Engineer: The target is a TetR family transcriptional regulator from Sphingomonadaceae. Its largely helical site mixes hydrophobic side chains with charged ones, many of them arginines, so a binder must cover greasy surface without stranding charges away from water.

The target sequence is: MRTRLVLAAARLFVERGFLQTSVEDLLGAARISRASFYTYFENKIALLAALVDEHIERRTRHFHDLAQLGRPDVEQVASWFKKVGETSREQAGIVRLMRLAVALDPGLMQRFVRARDKYAEILGENFPRLDLSIGDDDEREARRATAHLLIIQVEQFASSSADGSWYLDVDITSRTFARLLMRYA

The starting 66-residue minibinder is: SAEEVEEALDEFPDLDDIFERLRAAAEAGDYELAELIIEMLESGEDVTDEELDEAKDVFFRALSKQ

In silico complex, binder last:
């Protein structure tokens, strides 16, 4: 029941817009009672937050996929980066909804920003020069900043892929990013 | 209906058959059926997080083709 409500919300928010979708629209789409809705979510923003968390979880798994490669080469990292872009383009409606969530609510923006800490720790698993578990405070802070900047590039590529604004060659871009990240292998 | 979806899923023990039905529903724009199939997959005993994520990807891709 909760999953059906979340999926129906994704559909209506993508099709009609978040602001244009009422709680009553959601009740009808998910075929649930008002009482059941408020058992799961306090309001429409809380439901959007669940979609944000699910998107973050799926992005986290993408970074775990990279970590699962162990010691990747440039081609493997490029393929991974390209896949992130392809997935984002294929799910452009969801990506657009996530951009709206960040713009609408500071708490949702903070969820995305805090998620980068998780991605940075994952990057440290197979890129030793990004390992946050070793070194003094200055060294770790510098590595954390580097990881966040690299992650922002992945996020921006995903966003630009989704809205169709990335006009550079995707294969060249993916290999260029891969060479950059491999400096920290 | 939910009852019809549950009966159909019981008839397809192979995960590949369930995904074929999910793709067909999503491609046909039968999003309510797709949503029900994904909910039933989530309730399944042997569905991994990766498999559930793949099912949701099918749904989200279908939404973006609108």
């Amino acid at each position: 029941m909760r999953t059906r409500l979340v999926l129906a919300a994704a559909r209506l928010f993508v099709e009609r817009g978040f602001l244009q979708t009422s709680v009553e629209d959601l009740l009808g789409a998910a075929r649930i009672s008002r009482a059941s809705f408020y058992t799961y979510f306090e309001n429409k923003i809380a439901l959007l937050a669940a979609l944000v968390d699910e998107h973050i979880e799926r992005r986290t798994r993408h970074f775990h996929d990279l970590a699962q490669l162990g010691r990747p080469d440039v081609e493997q990292v490029a393929s991974w980066f390209k896949k992130v872009g392809e997935t984002s383009r294929e799910q452009a409606g969801i990506v657009r909804l996530m951009r709206l969530a960040v713009a609408l609510d500071p708490g949702l923006m903070q969820r995305f920003v805090r998620a980068r800490d998780k991605y940075a720790e994952i990057l440290g698993e197979n890129f030793p020069r990004l390992d946050l578990s070793i070194g003094d405070d200055d060294e770790r802070e510098a590595r954390r900043a580097t990881a966040h900047l690299l992650i922002i590039q992945v996020e921006q590529f995903a966003s630009s892929s989704a809205d169709g604004s990335w006009y550079l060659d995707v294969d060249i871009t993916s290999r260029t990013f891969a060479r950059l990240l491999m400096r920290y292998a | 209906s939910a009852e019809e979806v549950e009966e159909a899923l019981d008839e397809f023990p192979d995960l590949d058959d369930i995904f074929e039905r999910l793709r067909a529903a999503a491609e046909a724009g039968d999003y309510e059926l797709a949503e029900l199939i994904i909910e039933m997959l989530e309730s399944g005993e042997d569905v991994t997080d990766e498999e559930l994520d793949e099912a949701k990807d099918v749904f989200f891709r279908a939404l973006s083709k609108q």

Analyst: The binder meets this site with helices 3 and 4. All structures and changes in binding here are computed predictions, unconfirmed by measurement. Each mutant carries swaps in the binder and is compared with the parent, the best design so far.

Engineer: Take Leu36Ile + Val58Ile + Phe60Tyr. Leu36 grazes target Arg4, Val58 has no steady contact, and Phe60 rests against target Leu7, Arg58, Gln91 and Ile94. Would this mutant be expected to bind less well than the parent?

Analyst: No, better binding is predicted, and this becomes the parent. Tyr60 keeps the ring's contacts and adds packing and a hydrogen bond with target Glu54. Neither isoleucine gains a contact, so the hydroxyl is the likeliest contributor, though it isn't tested alone.

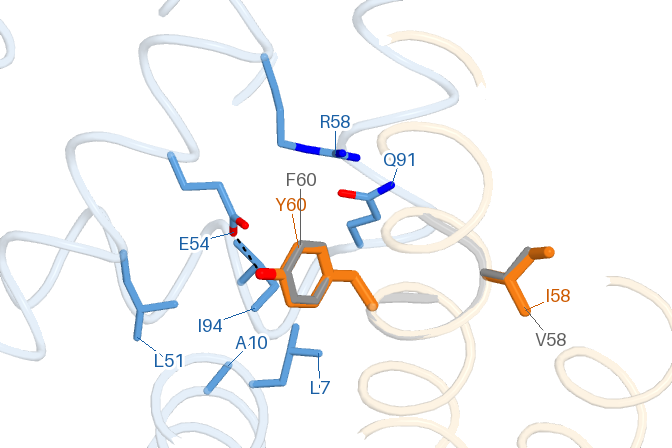
Phe60Tyr and Val58Ile, with old side chains gray, new ones orange, and target residues including Leu7, Glu54 and Ile94 blue. In every panel, a dashed line is a polar contact in that particular model; only those that persist from model to model count as bonds in the text.

Engineer: In Tyr31Glu + Glu35Leu + Lys56Arg, Tyr31 leans on target Arg11, Glu35 pairs with that arginine and touches target Leu7 and Ala8, and Lys56 pairs with target Glu54. Is predicted binding weaker or stronger?

Analyst: Far weaker, by prediction, with no reliable bound arrangement. Removing both a ring and a salt bridge from target Arg11 may be responsible.

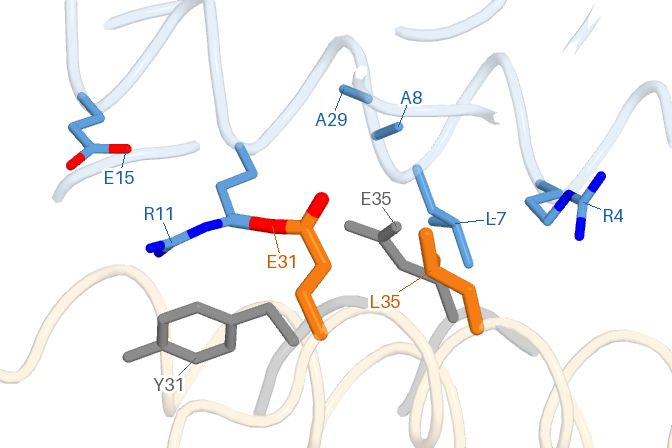
Glu35Leu and Tyr31Glu with target Leu7, Ala8 and Arg11.

Engineer: Glu35Asn + Ile38Asn + Tyr60Ile replaces three residues that all touch target Leu7. Does it leave binding unchanged?

Analyst: No, predicted binding drops sharply, and the binder can't be placed with confidence. Shorter, polar side chains and the loss of a ring plausibly leave that leucine poorly covered.

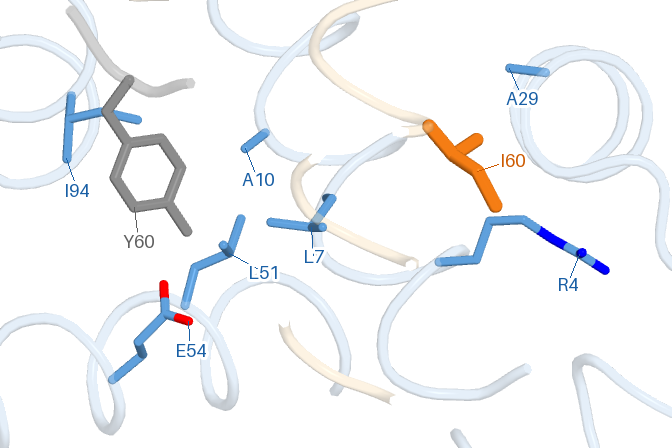
Tyr60Ile laid onto the parent's pose, with target Leu7, Glu54 and Ile94.

Engineer: In Phe12Leu + Leu33Lys + Phe59Tyr, only Phe59 has a steady contact, with target Leu7. Does this improve binding?

Analyst: Yes, it is predicted to, and all three swaps carry forward. Tyr59 still lies against target Leu7 and now hydrogen-bonds to its backbone, which may anchor the ring. Binder Leu12 and Lys33 make no steady target contact but could contribute indirectly.

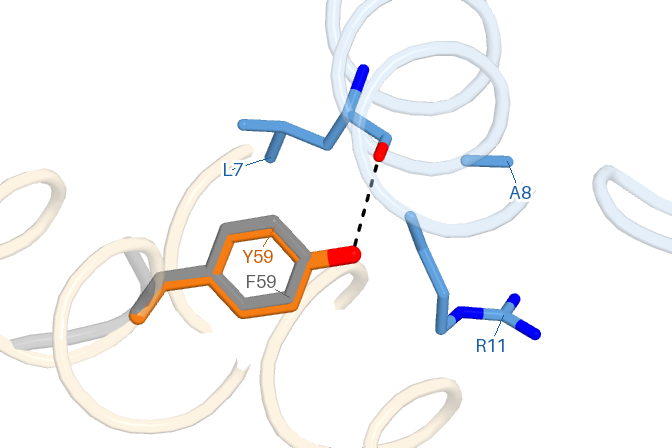
Phe59Tyr with target Leu7, Ala8 and Arg11.

Engineer: Glu32Asp + Tyr60Leu alters the acid paired with target Arg31 and the ring bonded to target Glu54. Does the association become less stable?

Analyst: Yes, much less stable in the prediction. Asp32 keeps its salt bridge, but Leu60 reaches only target Gln91 and Ile94, and binder Asp53 loses its hold on target Arg58. Leucine seems too short to replace tyrosine, and it has no hydroxyl.

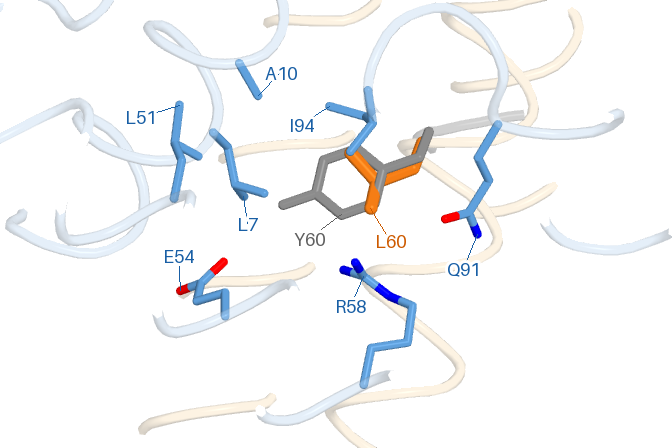
Tyr60Leu with target Leu7, Glu54, Gln91 and Ile94.

Engineer: In Ile36Glu + Tyr59Phe + Tyr60Leu, Ile36 skims target Arg4, while the tyrosines hydrogen-bond to target Leu7 and Glu54. Does this hurt binding?

Analyst: Yes, it is expected to hurt. Glu36 gains a salt bridge with target Arg31, but both hydroxyl bonds vanish and Leu60 misses target Leu7. The new charge pair apparently can't cover those losses.

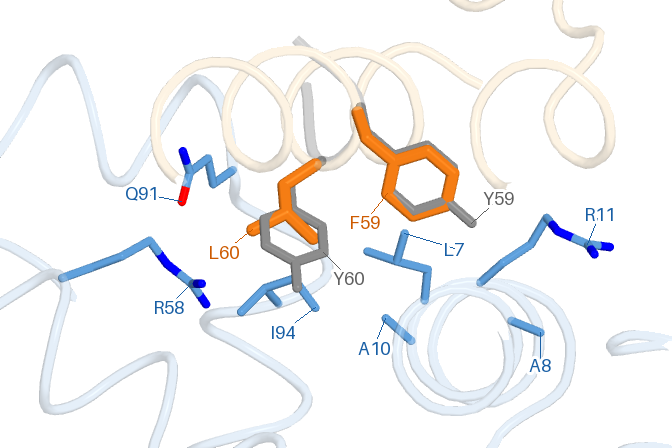
Tyr60Leu and Tyr59Phe with target Leu7, Arg58 and Ile94.

Engineer: For Asp53Gln + Lys56Arg, Asp53 bridges target Arg58 and Arg61, and Lys56 lies against target Glu54, pairing with it. Would poorer binding be expected?

Analyst: Yes, far weaker binding is predicted. Gln53 touches both arginines without salt bridges, while Arg56 keeps its charge pair but loses its packing. Neutralizing an acid between two positive charges is the probable cost.

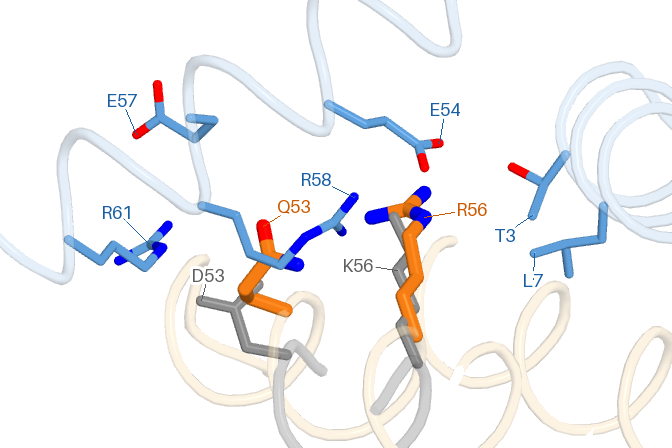
Asp53Gln and Lys56Arg with target Glu54, Arg58 and Arg61.

Engineer: In Glu35Asp + Ile38Thr + Gln66Arg, Glu35 pairs with target Arg11, Ile38 covers target Leu7, and Gln66, in the tail, brushes target Glu15. Is it predicted to bind weaker or stronger?

Analyst: Much weaker is the expectation, and no trustworthy pose emerges. Aspartate may fall short of the arginine, and threonine offers less hydrophobic surface, but the effects can't be separated.

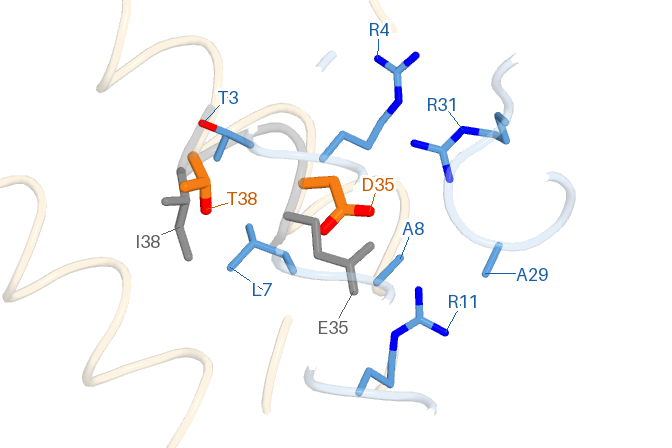
Glu35Asp and Ile38Thr with target Arg4, Leu7 and Arg11.

Engineer: With Glu42Thr + Leu63Trp, the old glutamate hydrogen-bonds to target Thr3, and the leucine sits on target Ala10 and Arg11. Is binding unchanged?

Analyst: Yes, predicted binding is about the same, so the parent stays. Trp63 additionally reaches target Val14 and Ile94, but Thr42 loses the hydrogen bond and binder Tyr60 loses some packing. Gains and losses may cancel.

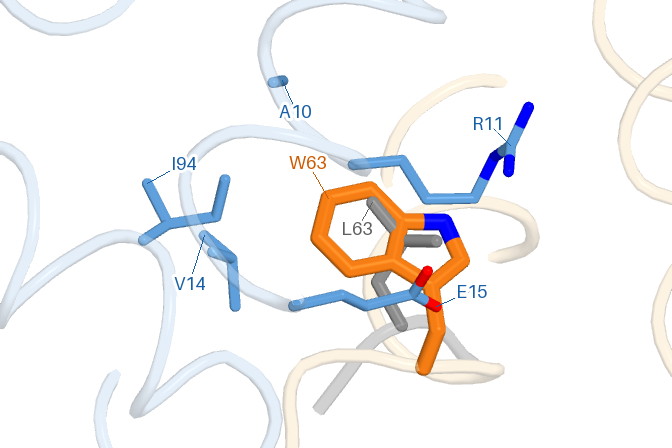
Leu63Trp with target Ala10, Arg11, Val14 and Ile94.

Engineer: Ile36Val + Glu42Asp + Lys56Asp changes a glancing contact with target Arg4, the bond to target Thr3 and the salt bridge to target Glu54. Does it improve binding?

Analyst: No, computed binding is far worse, with no dependable placement. Asp56 would put an acid beside target Glu54, so repulsion is a reasonable suspect.

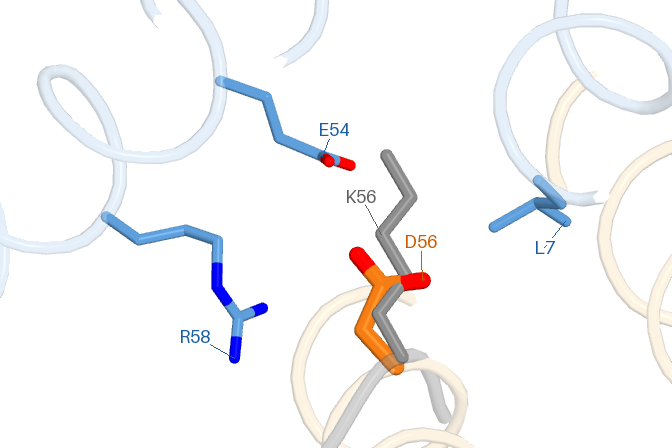
Lys56Asp laid onto the parent's pose, with target Leu7, Glu54 and Arg58.

Engineer: In Glu32Tyr + Ile38Val + Tyr59Phe, Glu32 pairs with target Arg31, and the other two contact target Leu7. Is the complex less stable?

Analyst: Yes, it is modelled as less stable. Tyr32 lies against target Arg4 and Arg31 without a salt bridge. Val38 and Phe59 still touch the leucine, but the bond to its backbone is gone. Packing alone seems a poor substitute for those polar links.

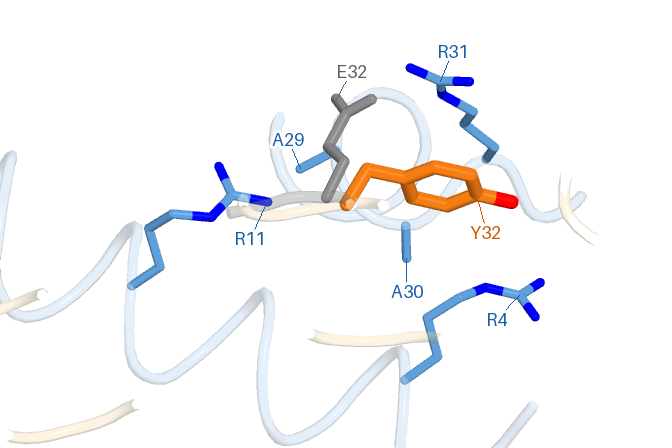
Glu32Tyr with target Arg4 and Arg31.

Engineer: Arg21Tyr + Met40Ala changes residues in helices 2 and 3, neither in steady contact with the target. Does it hurt binding?

Analyst: No, it is predicted to help, and this mutant becomes the parent. Neither new residue engages the target, though binder Ile36 now settles against target Arg4. The contacts don't really explain the gain.

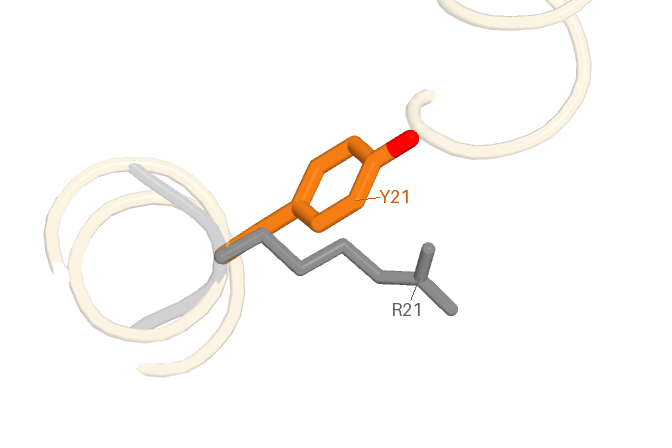
Arg21Tyr, with no target residue close enough to be drawn.

Engineer: Consider Glu35Asp + Glu39Asp + Leu63Val. Glu35 pairs with target Arg11, and Leu63 touches target Ala10 and Arg11. Glu39 pairs with target Arg4 and hydrogen-bonds to the backbone of target Met1 and Arg4. Would this mutant be expected to bind less well?

Analyst: Yes, weaker binding is predicted. Asp35 loses its salt bridge and rests on target Arg4, Asp39 keeps only its salt bridge, and Val63 trades target Ala10 for Val14. Since charge is conserved, the acids' reach probably matters.

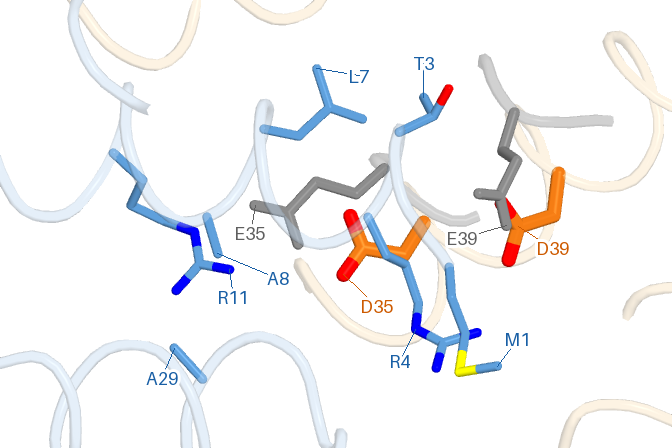
Glu35Asp and Glu39Asp with target Met1, Arg4 and Arg11.

Engineer: Tyr60Ile + Arg61Gln replaces the ring spanning target Leu7, Glu54 and Ile94, and the binder arginine paired with target Glu90. Is computed binding weaker or stronger?

Analyst: Far weaker, the prediction says. Ile60 touches only target Gln91 and Ile94, and Gln61 meets target Glu90 without a salt bridge. Both losses may count, and the first echoes the leucine mutants at binder position 60.

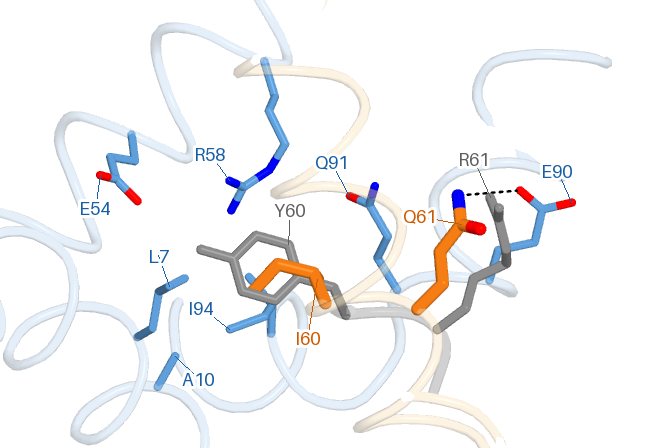
Tyr60Ile and Arg61Gln with target Glu54, Glu90, Gln91 and Ile94.

Engineer: In Glu39Arg + Asp57Tyr + Arg61Tyr, the old residues form salt bridges with target Arg4, Arg58 and Glu90, respectively. Does binding stay the same?

Analyst: No, computed binding falls steeply. Arg39 brings a positive charge close to target Arg4. Both tyrosines find packing, and Tyr57 hydrogen-bonds to target Glu90, but that presumably can't offset repulsion and three lost salt bridges.

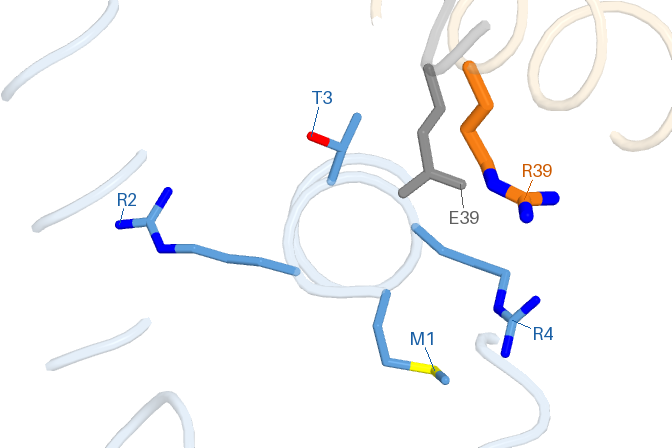
Glu39Arg with target Met1, Arg2, Thr3 and Arg4.

Engineer: Ile38Ala + Tyr60Trp changes two residues covering target Leu7, one also bonded to target Glu54. Does it improve binding?

Analyst: No, predicted binding is much worse, and the pose is uncertain. Alanine may leave a gap, and tryptophan may be too bulky for the space tyrosine fills.

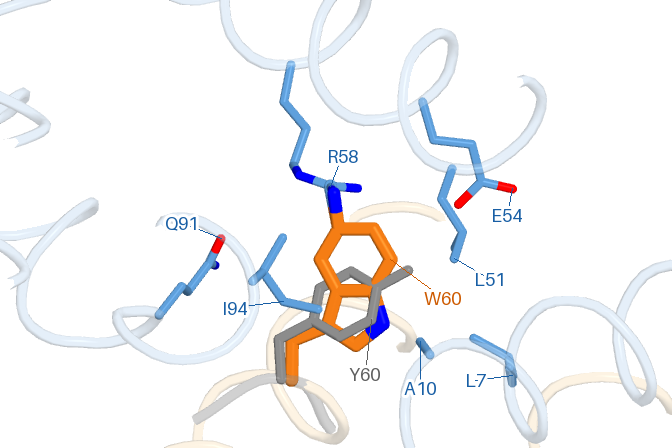
Tyr60Trp with target Leu7, Leu51, Glu54 and Ile94.

Engineer: Glu32Met + Glu39Ala + Asp53Thr replaces the acids facing target Arg31, Arg4, and the Arg58 and Arg61 pair. Does the association become less stable?

Analyst: Yes, lower stability is expected. Met32 hardly reaches target Arg31, Ala39 merely touches target Arg4, and Thr53 hydrogen-bonds to target Arg61. The salt bridges at all three positions disappear, which likely explains the decline.

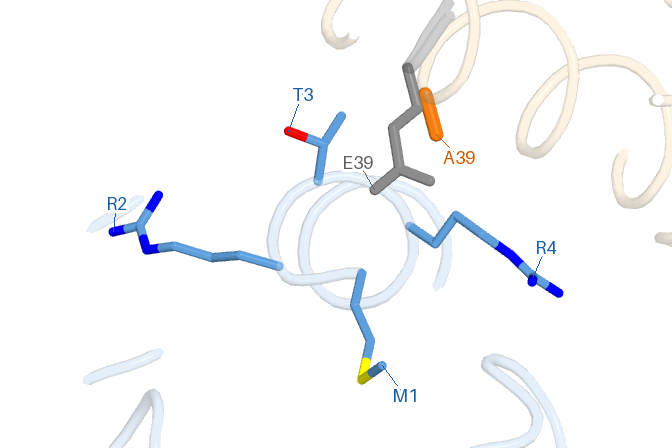
Glu39Ala with target Met1, Thr3 and Arg4.

Engineer: Which design comes out best overall?

Analyst: The one carrying Phe12Leu + Arg21Tyr + Leu33Lys + Leu36Ile + Met40Ala + Val58Ile + Phe59Tyr + Phe60Tyr. It is predicted to bind far better than the start, with a confidently modelled interface.

Its sequence is: SAEEVEEALDELPDLDDIFEYLRAAAEAGDYEKAEIIIEALESGEDVTDEELDEAKDIYYRALSKQ

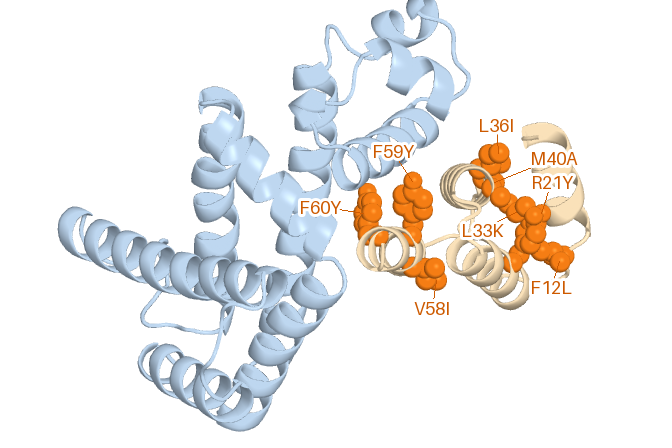
The final complex, with the target pale blue, the binder pale orange, and side chains that differ from the start as orange spheres.

Engineer: So what does this target want from a binder?

Analyst: The predictions favor a hydrophobic center over target Leu7, built from binder Ile38, Tyr59 and Tyr60, with the two hydroxyls bonding to that leucine's backbone and to target Glu54. Binder position 63 extends the patch with leucine and may tolerate tryptophan.

Around that center they favor matched charges. Binder Glu32, Glu35 and Glu39 meet target Arg31, Arg11 and Arg4, while binder Asp53 and Asp57 meet target Arg58, with Asp53 also reaching target Arg61. Binder Lys56 and Arg61 answer target Glu54 and Glu90.

They disfavor mutants that shorten the acids at binder positions 35 and 39, neutralize or reverse paired charges, shrink Ile38, or replace Tyr60 with an aliphatic residue or tryptophan. Because every mutant combines swaps, each preference is an inference, but together they point to snug rings with satisfied hydroxyls, surrounded by opposite charges long enough to reach their partners.